Designing a minibinder against CbpM

The target was the chaperone modulatory protein CbpM from Betaproteobacteria, or possibly one domain of it.

Target sequence: MSEHEIKTQFTLEELARLCAVEQEWVVHHVEEGLLIAAAGEPRFTVTTLVRARRIRQIERDYDAVPELAALVADLLEELDARRSHSR

Starting binder, a helical design of 91 residues: MEIREIFERLARIIKLAADEGDPRTVGFIILLLFLMLEVILRTDNEYLIRRMFKVLKKYLSPEELEEVEELFDEVRRERRRRRRRRRRRRR

Computed backbone of the complex, before any changes:
């Protein structure tokens, strides 16, 4: 039986805590299609955690509406993928 | 040379937005435009480019949006020219 060394999945409560937001914030972003949630528990991946923290940071820093903050996250994810491709 | 021109046109668009918005909103528009420009320079992801403009439509007048579209089209053409020159080793 293998042991998990790295936490790779998170509950709603854990994600909200790690992003320093209310659970309602997370629920809203899932409902708007800005974050991905699995059907069961735990519902969120590390990729979603990174994306959620990024969205929250942009919302806070710029007073940006969720859709715009998510667009910034989309752009950054694309650039991250292209950097590994270019060099 | 071309990059300097691109930034000069971005500065004009930012100035138009600044006349109508508060400083935090202007700062966000600046960030967003630079990220969009960088994406256009490094990728041909047309879906993401269309999404960028769909979202920008909520913040820019039709005139401002047209200016941004023309700028980004010029950037895409310049990127293709640079790639063509890099591939050509022969005279």

The site was mostly helical, running from target Ile58 and Tyr62 through a short loop to a stretch rich in leucines and acidic residues, ending at Arg82. All structures and binding outcomes here were computed, with no experimental measurement behind them. Mutations always refer to the binder, and each design was compared with the current lead, initially the starting sequence.

The first design combined M36R, where methionine grazed target Leu75, with R51L, which replaced a salt-bridge partner of target Asp74. In silico, the pair lowered affinity sharply, leaving no reliable binding pose. Putting a charge beside leucine and removing an ion pair could each have contributed.

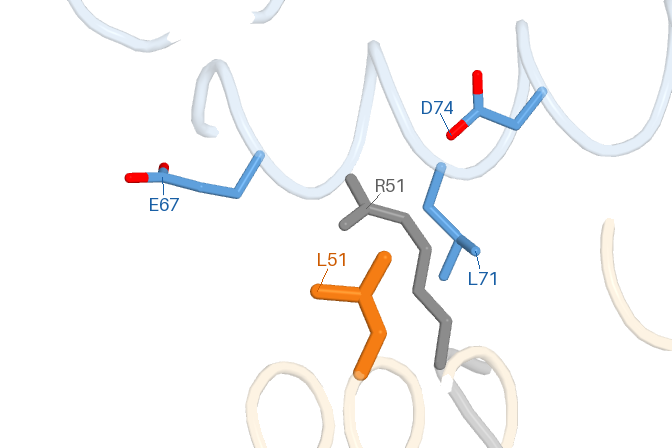
R51L near target Glu67, Leu71 and Asp74, with the old side chain gray, the new one orange and target residues blue. Dashes in these pictures mark polar contacts in a single prediction; the text follows the consensus of the predictions, so the two can differ.

Next came F28W, L35V and M36W. Binder Phe28 lay against target Ile58, Tyr62, Ala64, Leu68 and Val72, while Leu35 met Val72, Leu75 and Leu76, and Met36 brushed Leu75. Grafting these onto the current lead greatly loosened its predicted grip. The complex could not be placed confidently, perhaps because the tryptophans crowded the interface.

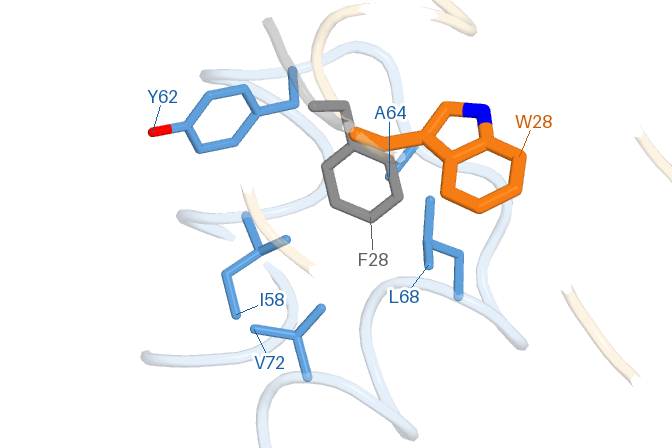
F28W with target Ile58, Tyr62, Ala64, Leu68 and Val72.

N45F, M52K and K58R changed, respectively, a hydrogen-bond partner of target Glu78, a contact with Leu75 and a salt bridge to Glu67. Together they severely weakened modelled binding, and no dependable pose emerged. Arginine kept the charge at 58, so the lost hydrogen bond and a lysine facing leucine seemed likelier causes.

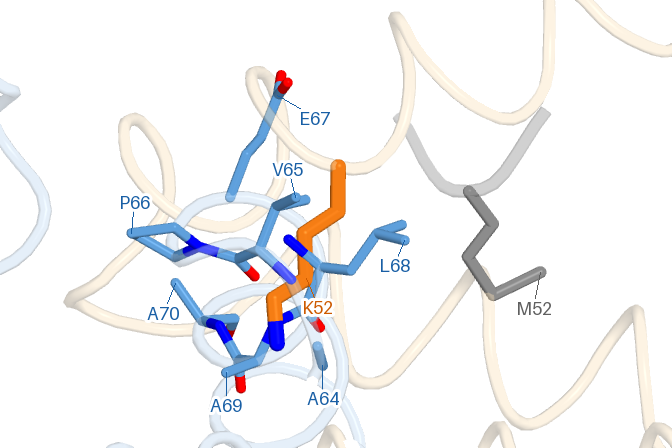
M52K overlaid on the earlier pose, with target residues Ala64 through Ala70.

L35F and E38W put aromatic rings where the binder had touched target Val72, Leu75 and Leu76 from position 35, and Leu79 from 38. This variant was expected to bind far more loosely. Its placement was uncertain, possibly because the rings held the helices apart.

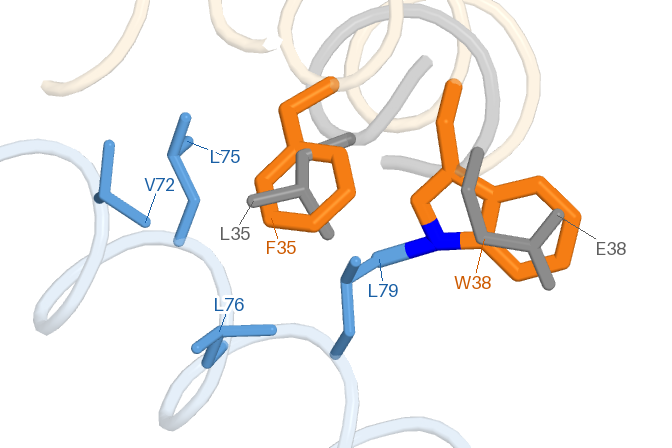
L35F and E38W with target Val72, Leu75, Leu76 and Leu79.

R42Q altered a residue skimming target Leu79 and Arg82, and V55N one resting on Glu67 and Leu71. In silico, affinity fell. Gln42 kept the same faint contacts, but Asn55 reached only Leu71, and other binder residues let go of target Asp63, Leu76 and Arg82. A polar amide was probably a poor replacement for valine against leucine.

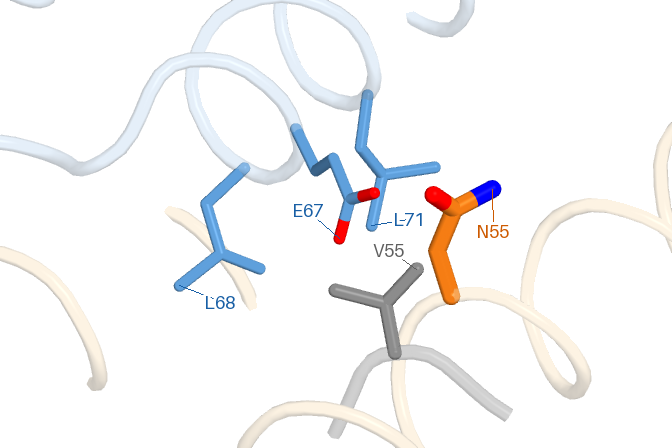
V55N with target Glu67, Leu68 and Leu71.

M36K and V39A followed, at the light contact with target Leu75 and at a valine nestled among Leu75, Glu78 and Leu79. The predicted grip became much weaker, with no trustworthy pose. Lysine may have been costly to bury, and alanine may have left a gap.

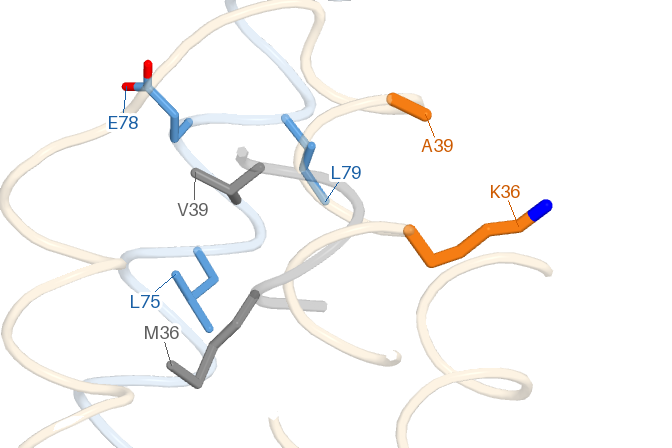
V39A and M36K overlaid on the earlier pose, with target Leu75, Glu78 and Leu79.

F28M replaced the ring in the patch around target Tyr62 and Leu68, while K58E reversed the charge facing target Glu67. Engineered into the current lead, they loosened computed binding drastically. No convincing complex formed; repulsion between glutamates was plausible, although the methionine could have shared the blame.

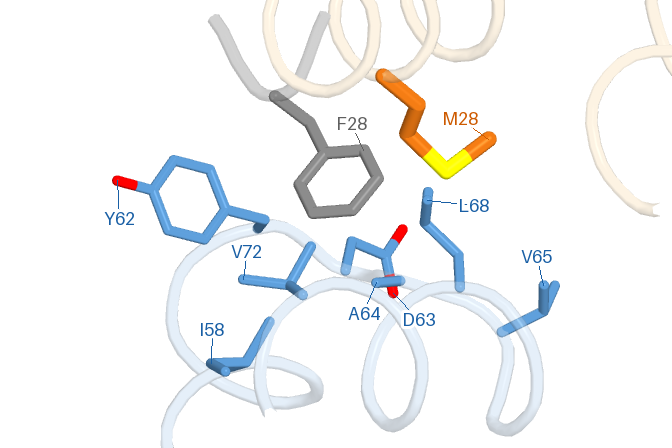
F28M with target Ile58, Tyr62, Asp63, Ala64, Val65, Leu68 and Val72.

R42F and T43Q addressed the end of the binder's second helix, where Arg42 skimmed target Leu79 and Arg82, and Thr43 hydrogen-bonded to Glu78 and touched Arg82. The variant was predicted to bind far more weakly and lacked a credible pose. The ring or the longer glutamine may have disrupted this polar corner.

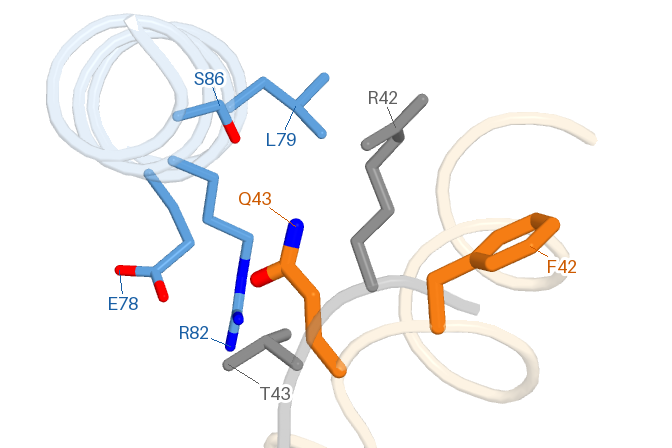
T43Q and R42F with target Glu78, Leu79, Arg82 and Ser86.

Another design joined F28M, L35S and K58H, changing the contacts around target Tyr62, the packing on Val72, Leu75 and Leu76, and the Glu67 salt bridge. Computed affinity dropped steeply, and the pose was unresolved. Serine offers little to a hydrophobic surface and histidine is mostly uncharged, so several losses may have added up.

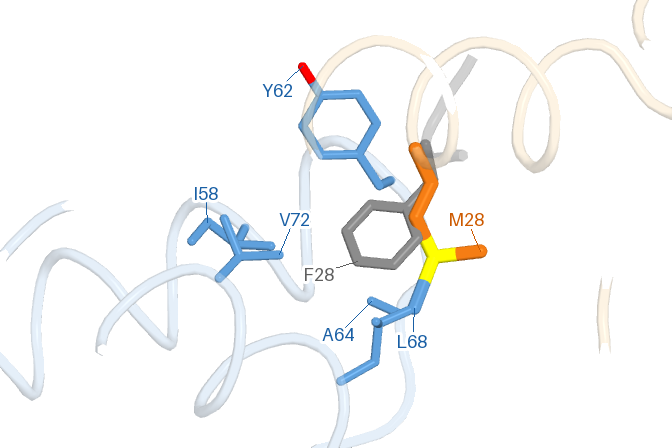
F28M with target Ile58, Tyr62, Ala64, Leu68 and Val72.

R24K, V55I and Y59H came next. Binder Arg24 had leaned on target Tyr62 and Asp63, Val55 on Glu67 and Leu71, and Tyr59 on Val65 and Leu68. Grafting them in improved the predicted grip, and this design became the current lead. Lys24 kept Tyr62 and formed a salt bridge with Asp63, Ile55 retained valine's partners, and His59 gave up Val65 but kept Leu68 and hydrogen-bonded to Glu67. Better pairing with the target's acidic residues may explain the gain, though no mutation was tested alone.

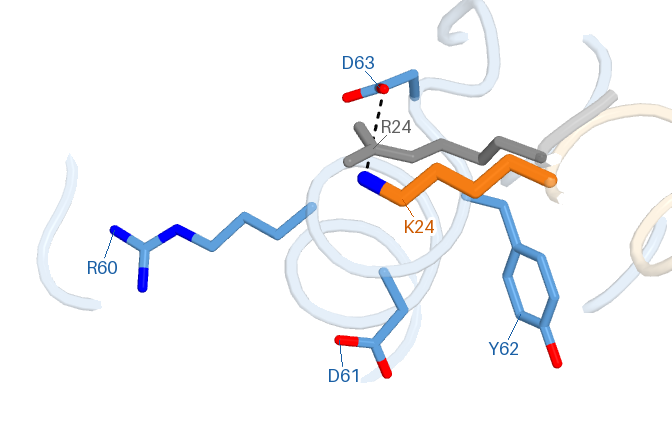
R24K with target Arg60, Asp61, Tyr62 and Asp63.

L35V, E38A and R42N shortened residues that now touched target Leu75 and Leu76, touched Leu79, and made a backbone hydrogen bond with Arg82, respectively. Modelled binding was roughly preserved, and the lead stood. All those contacts survived, while binder Thr43 gained a hydrogen bond to target Glu78 and Leu32 lost Leu71. Valine was evidently tolerable at 35 here, which cast more suspicion on the earlier tryptophans.

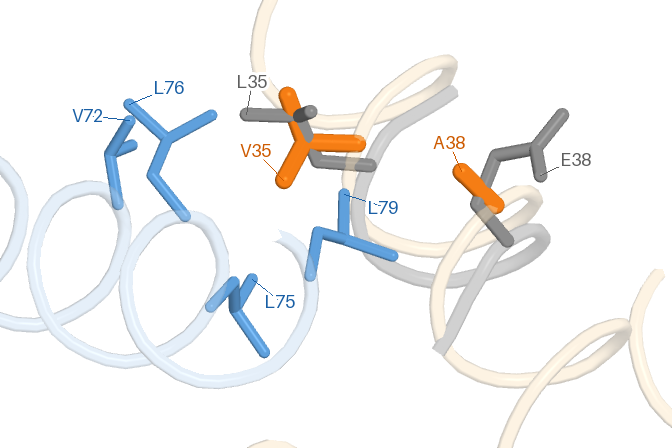
L35V and E38A with target Val72, Leu75, Leu76 and Leu79.

F28V and L32I changed the ring spanning target Ile58, Tyr62, Ala64, Leu68 and Val72, and a neighboring leucine that met only Leu71. The binder was predicted to bind more tightly, and both mutations were carried forward. Val28 kept Tyr62, Ala64 and Leu68, while Ile32 spread across Leu68, Leu71 and Val72. Binder Leu31 also reached target Val72 and Met52 reached Asp74, although Lys24 lost Tyr62 and its salt bridge, merely touching Asp63, and Leu48 lost Leu75. Removing the ring perhaps let neighboring side chains settle closer.

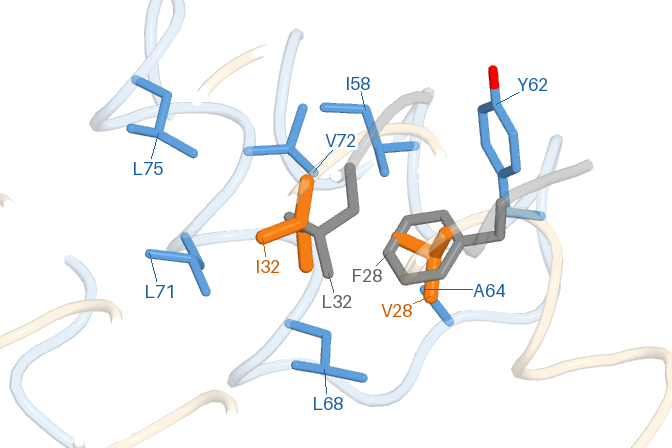
F28V and L32I with target Ile58, Tyr62, Ala64, Leu68, Leu71, Val72 and Leu75.

T25A, at a position without lasting target contact, was paired with I32R, at the contact with target Leu68, Leu71 and Val72. In silico, affinity plunged and no reliable pose remained. A charge driven into that hydrophobic patch was the likelier cause.

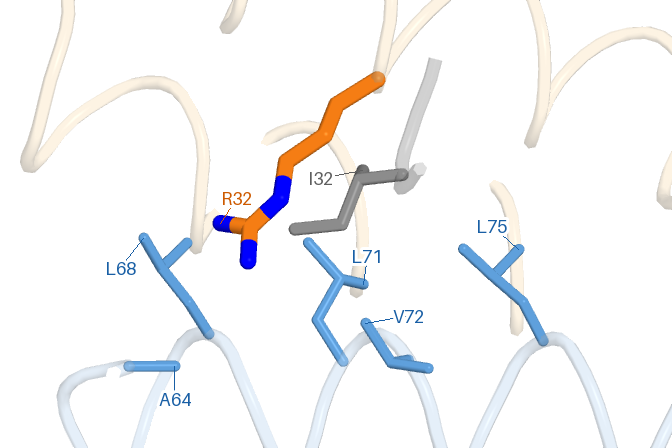
I32R overlaid on the earlier pose, with target Ala64, Leu68, Leu71, Val72 and Leu75.

M36L and R42L replaced a methionine now resting on target Leu75 and the arginine with the backbone bond to Arg82. The predicted grip was about unchanged, so the lead was kept. Leu36 maintained the Leu75 contact, while Leu42 lost the bond and only grazed Leu79 and Arg82. That bond seemed dispensable, and position 36 appeared to accept a moderate nonpolar side chain.

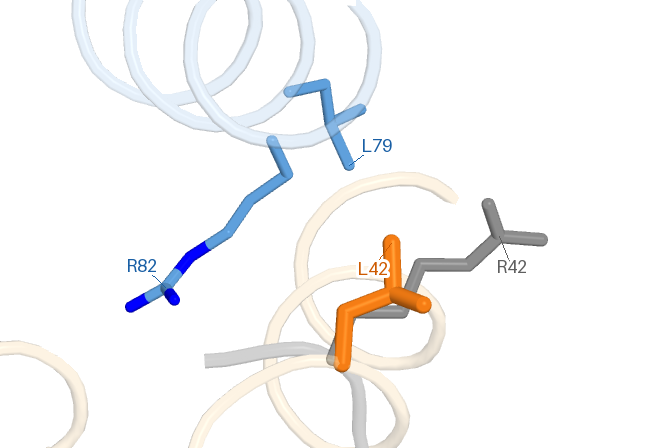
R42L with target Leu79 and Arg82.

L35R and V39Y changed residues lying against target Leu75 and Leu76, and against Leu75, Glu78 and Leu79. They loosened modelled binding greatly, without a confident placement. Both charge and added bulk probably fitted these leucines badly.

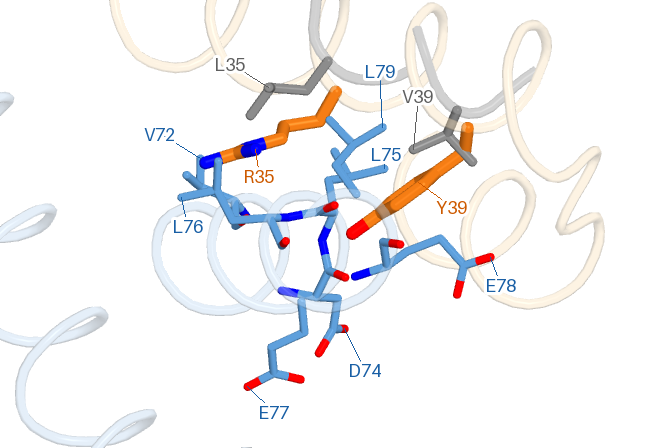
L35R and V39Y overlaid on the earlier pose, with target Val72 and Asp74 through Leu79.

K24R restored arginine where lysine touched target Asp63, and E38L replaced the glutamate lying on target Leu79. This variant was expected to bind more loosely. Arg24 touched Tyr62 and Asp63 and made a salt bridge with the latter, but Leu38 had no stable contact. Losing Leu79 may have mattered; in any case, the new salt bridge did not ensure a gain.

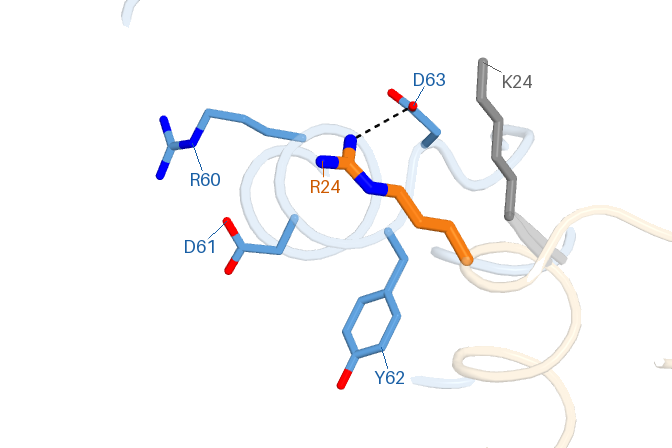
K24R with target Arg60, Asp61, Tyr62 and Asp63.

M52V shortened a residue touching target Leu71, Asp74 and Leu75, and R88A changed one in the binder's fourth helix with no persistent target contact. Computed affinity rose, making this the current lead. Val52 kept both leucines and left Asp74, binder Leu48 regained Leu75, and Ala88 stayed clear of the target. Compact packing at 52 was a plausible explanation, but an indirect effect of R88A could not be excluded.

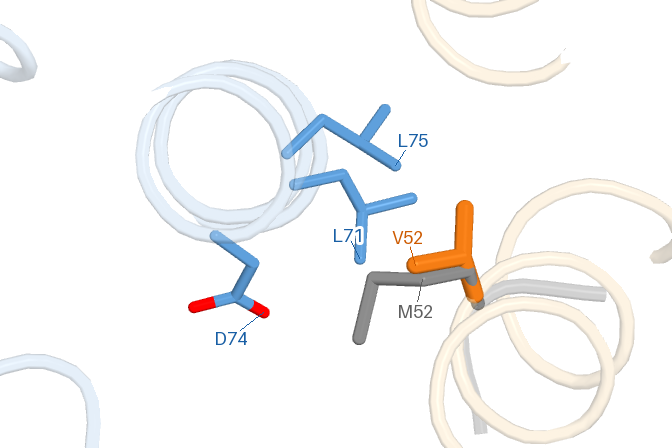
M52V with target Leu71, Asp74 and Leu75.

R12E, in the binder's first helix, and D22P, in the following loop, changed residues without steady target contact. The predicted grip loosened, and the lead stood. Neither new residue engaged the target, so the contacts did not explain the loss.

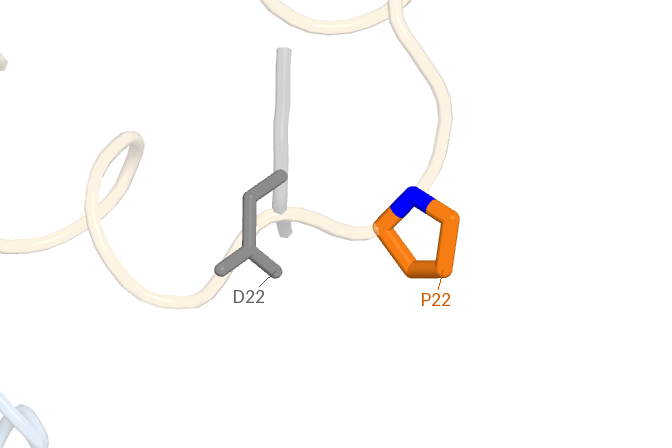
D22P with the old binder overlaid on the new pose, and no target residue near enough to be drawn.

The best design overall carried R24K, F28V, L32I, M52V, V55I, Y59H and R88A. It was predicted to bind far better than the start, with a confidently modelled interface in which binder Lys24 again formed a salt bridge with target Asp63.

Final sequence: MEIREIFERLARIIKLAADEGDPKTVGVIILILFLMLEVILRTDNEYLIRRVFKILKKHLSPEELEEVEELFDEVRRERRRRRRRRRARRR

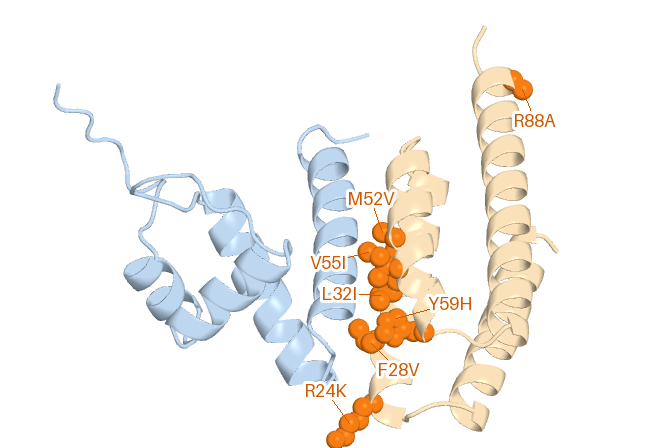
The final complex, with the target pale blue, the binder pale orange and side chains that differ from the start as orange spheres.

For this target, the predictions favored a modestly sized aliphatic core on the binder's second and third helices. Binder Val28, Leu31 and Ile32 covered target Tyr62, Ala64, Leu68, Leu71 and Val72. Leucine or valine at 35, methionine or leucine at 36, Val39, Leu48, Val52 and Ile55 continued the cover along target Leu71, Leu75, Leu76 and Leu79. Around that core, the favored design paired polar residues with the target's acids: binder Lys24 with Asp63, Lys58 and His59 with Glu67, Arg51 with Asp74, and Asn45 with Glu78. Position 42 also accepted asparagine or leucine, and 38 accepted alanine.

The predictions argued against charged or polar residues in the core, new aromatic bulk along the second helix, and removing the partners of the target's acids. Changes away from the interface could also cost predicted affinity. Because every design combined mutations, these preferences are firmer as a pattern than at any single position.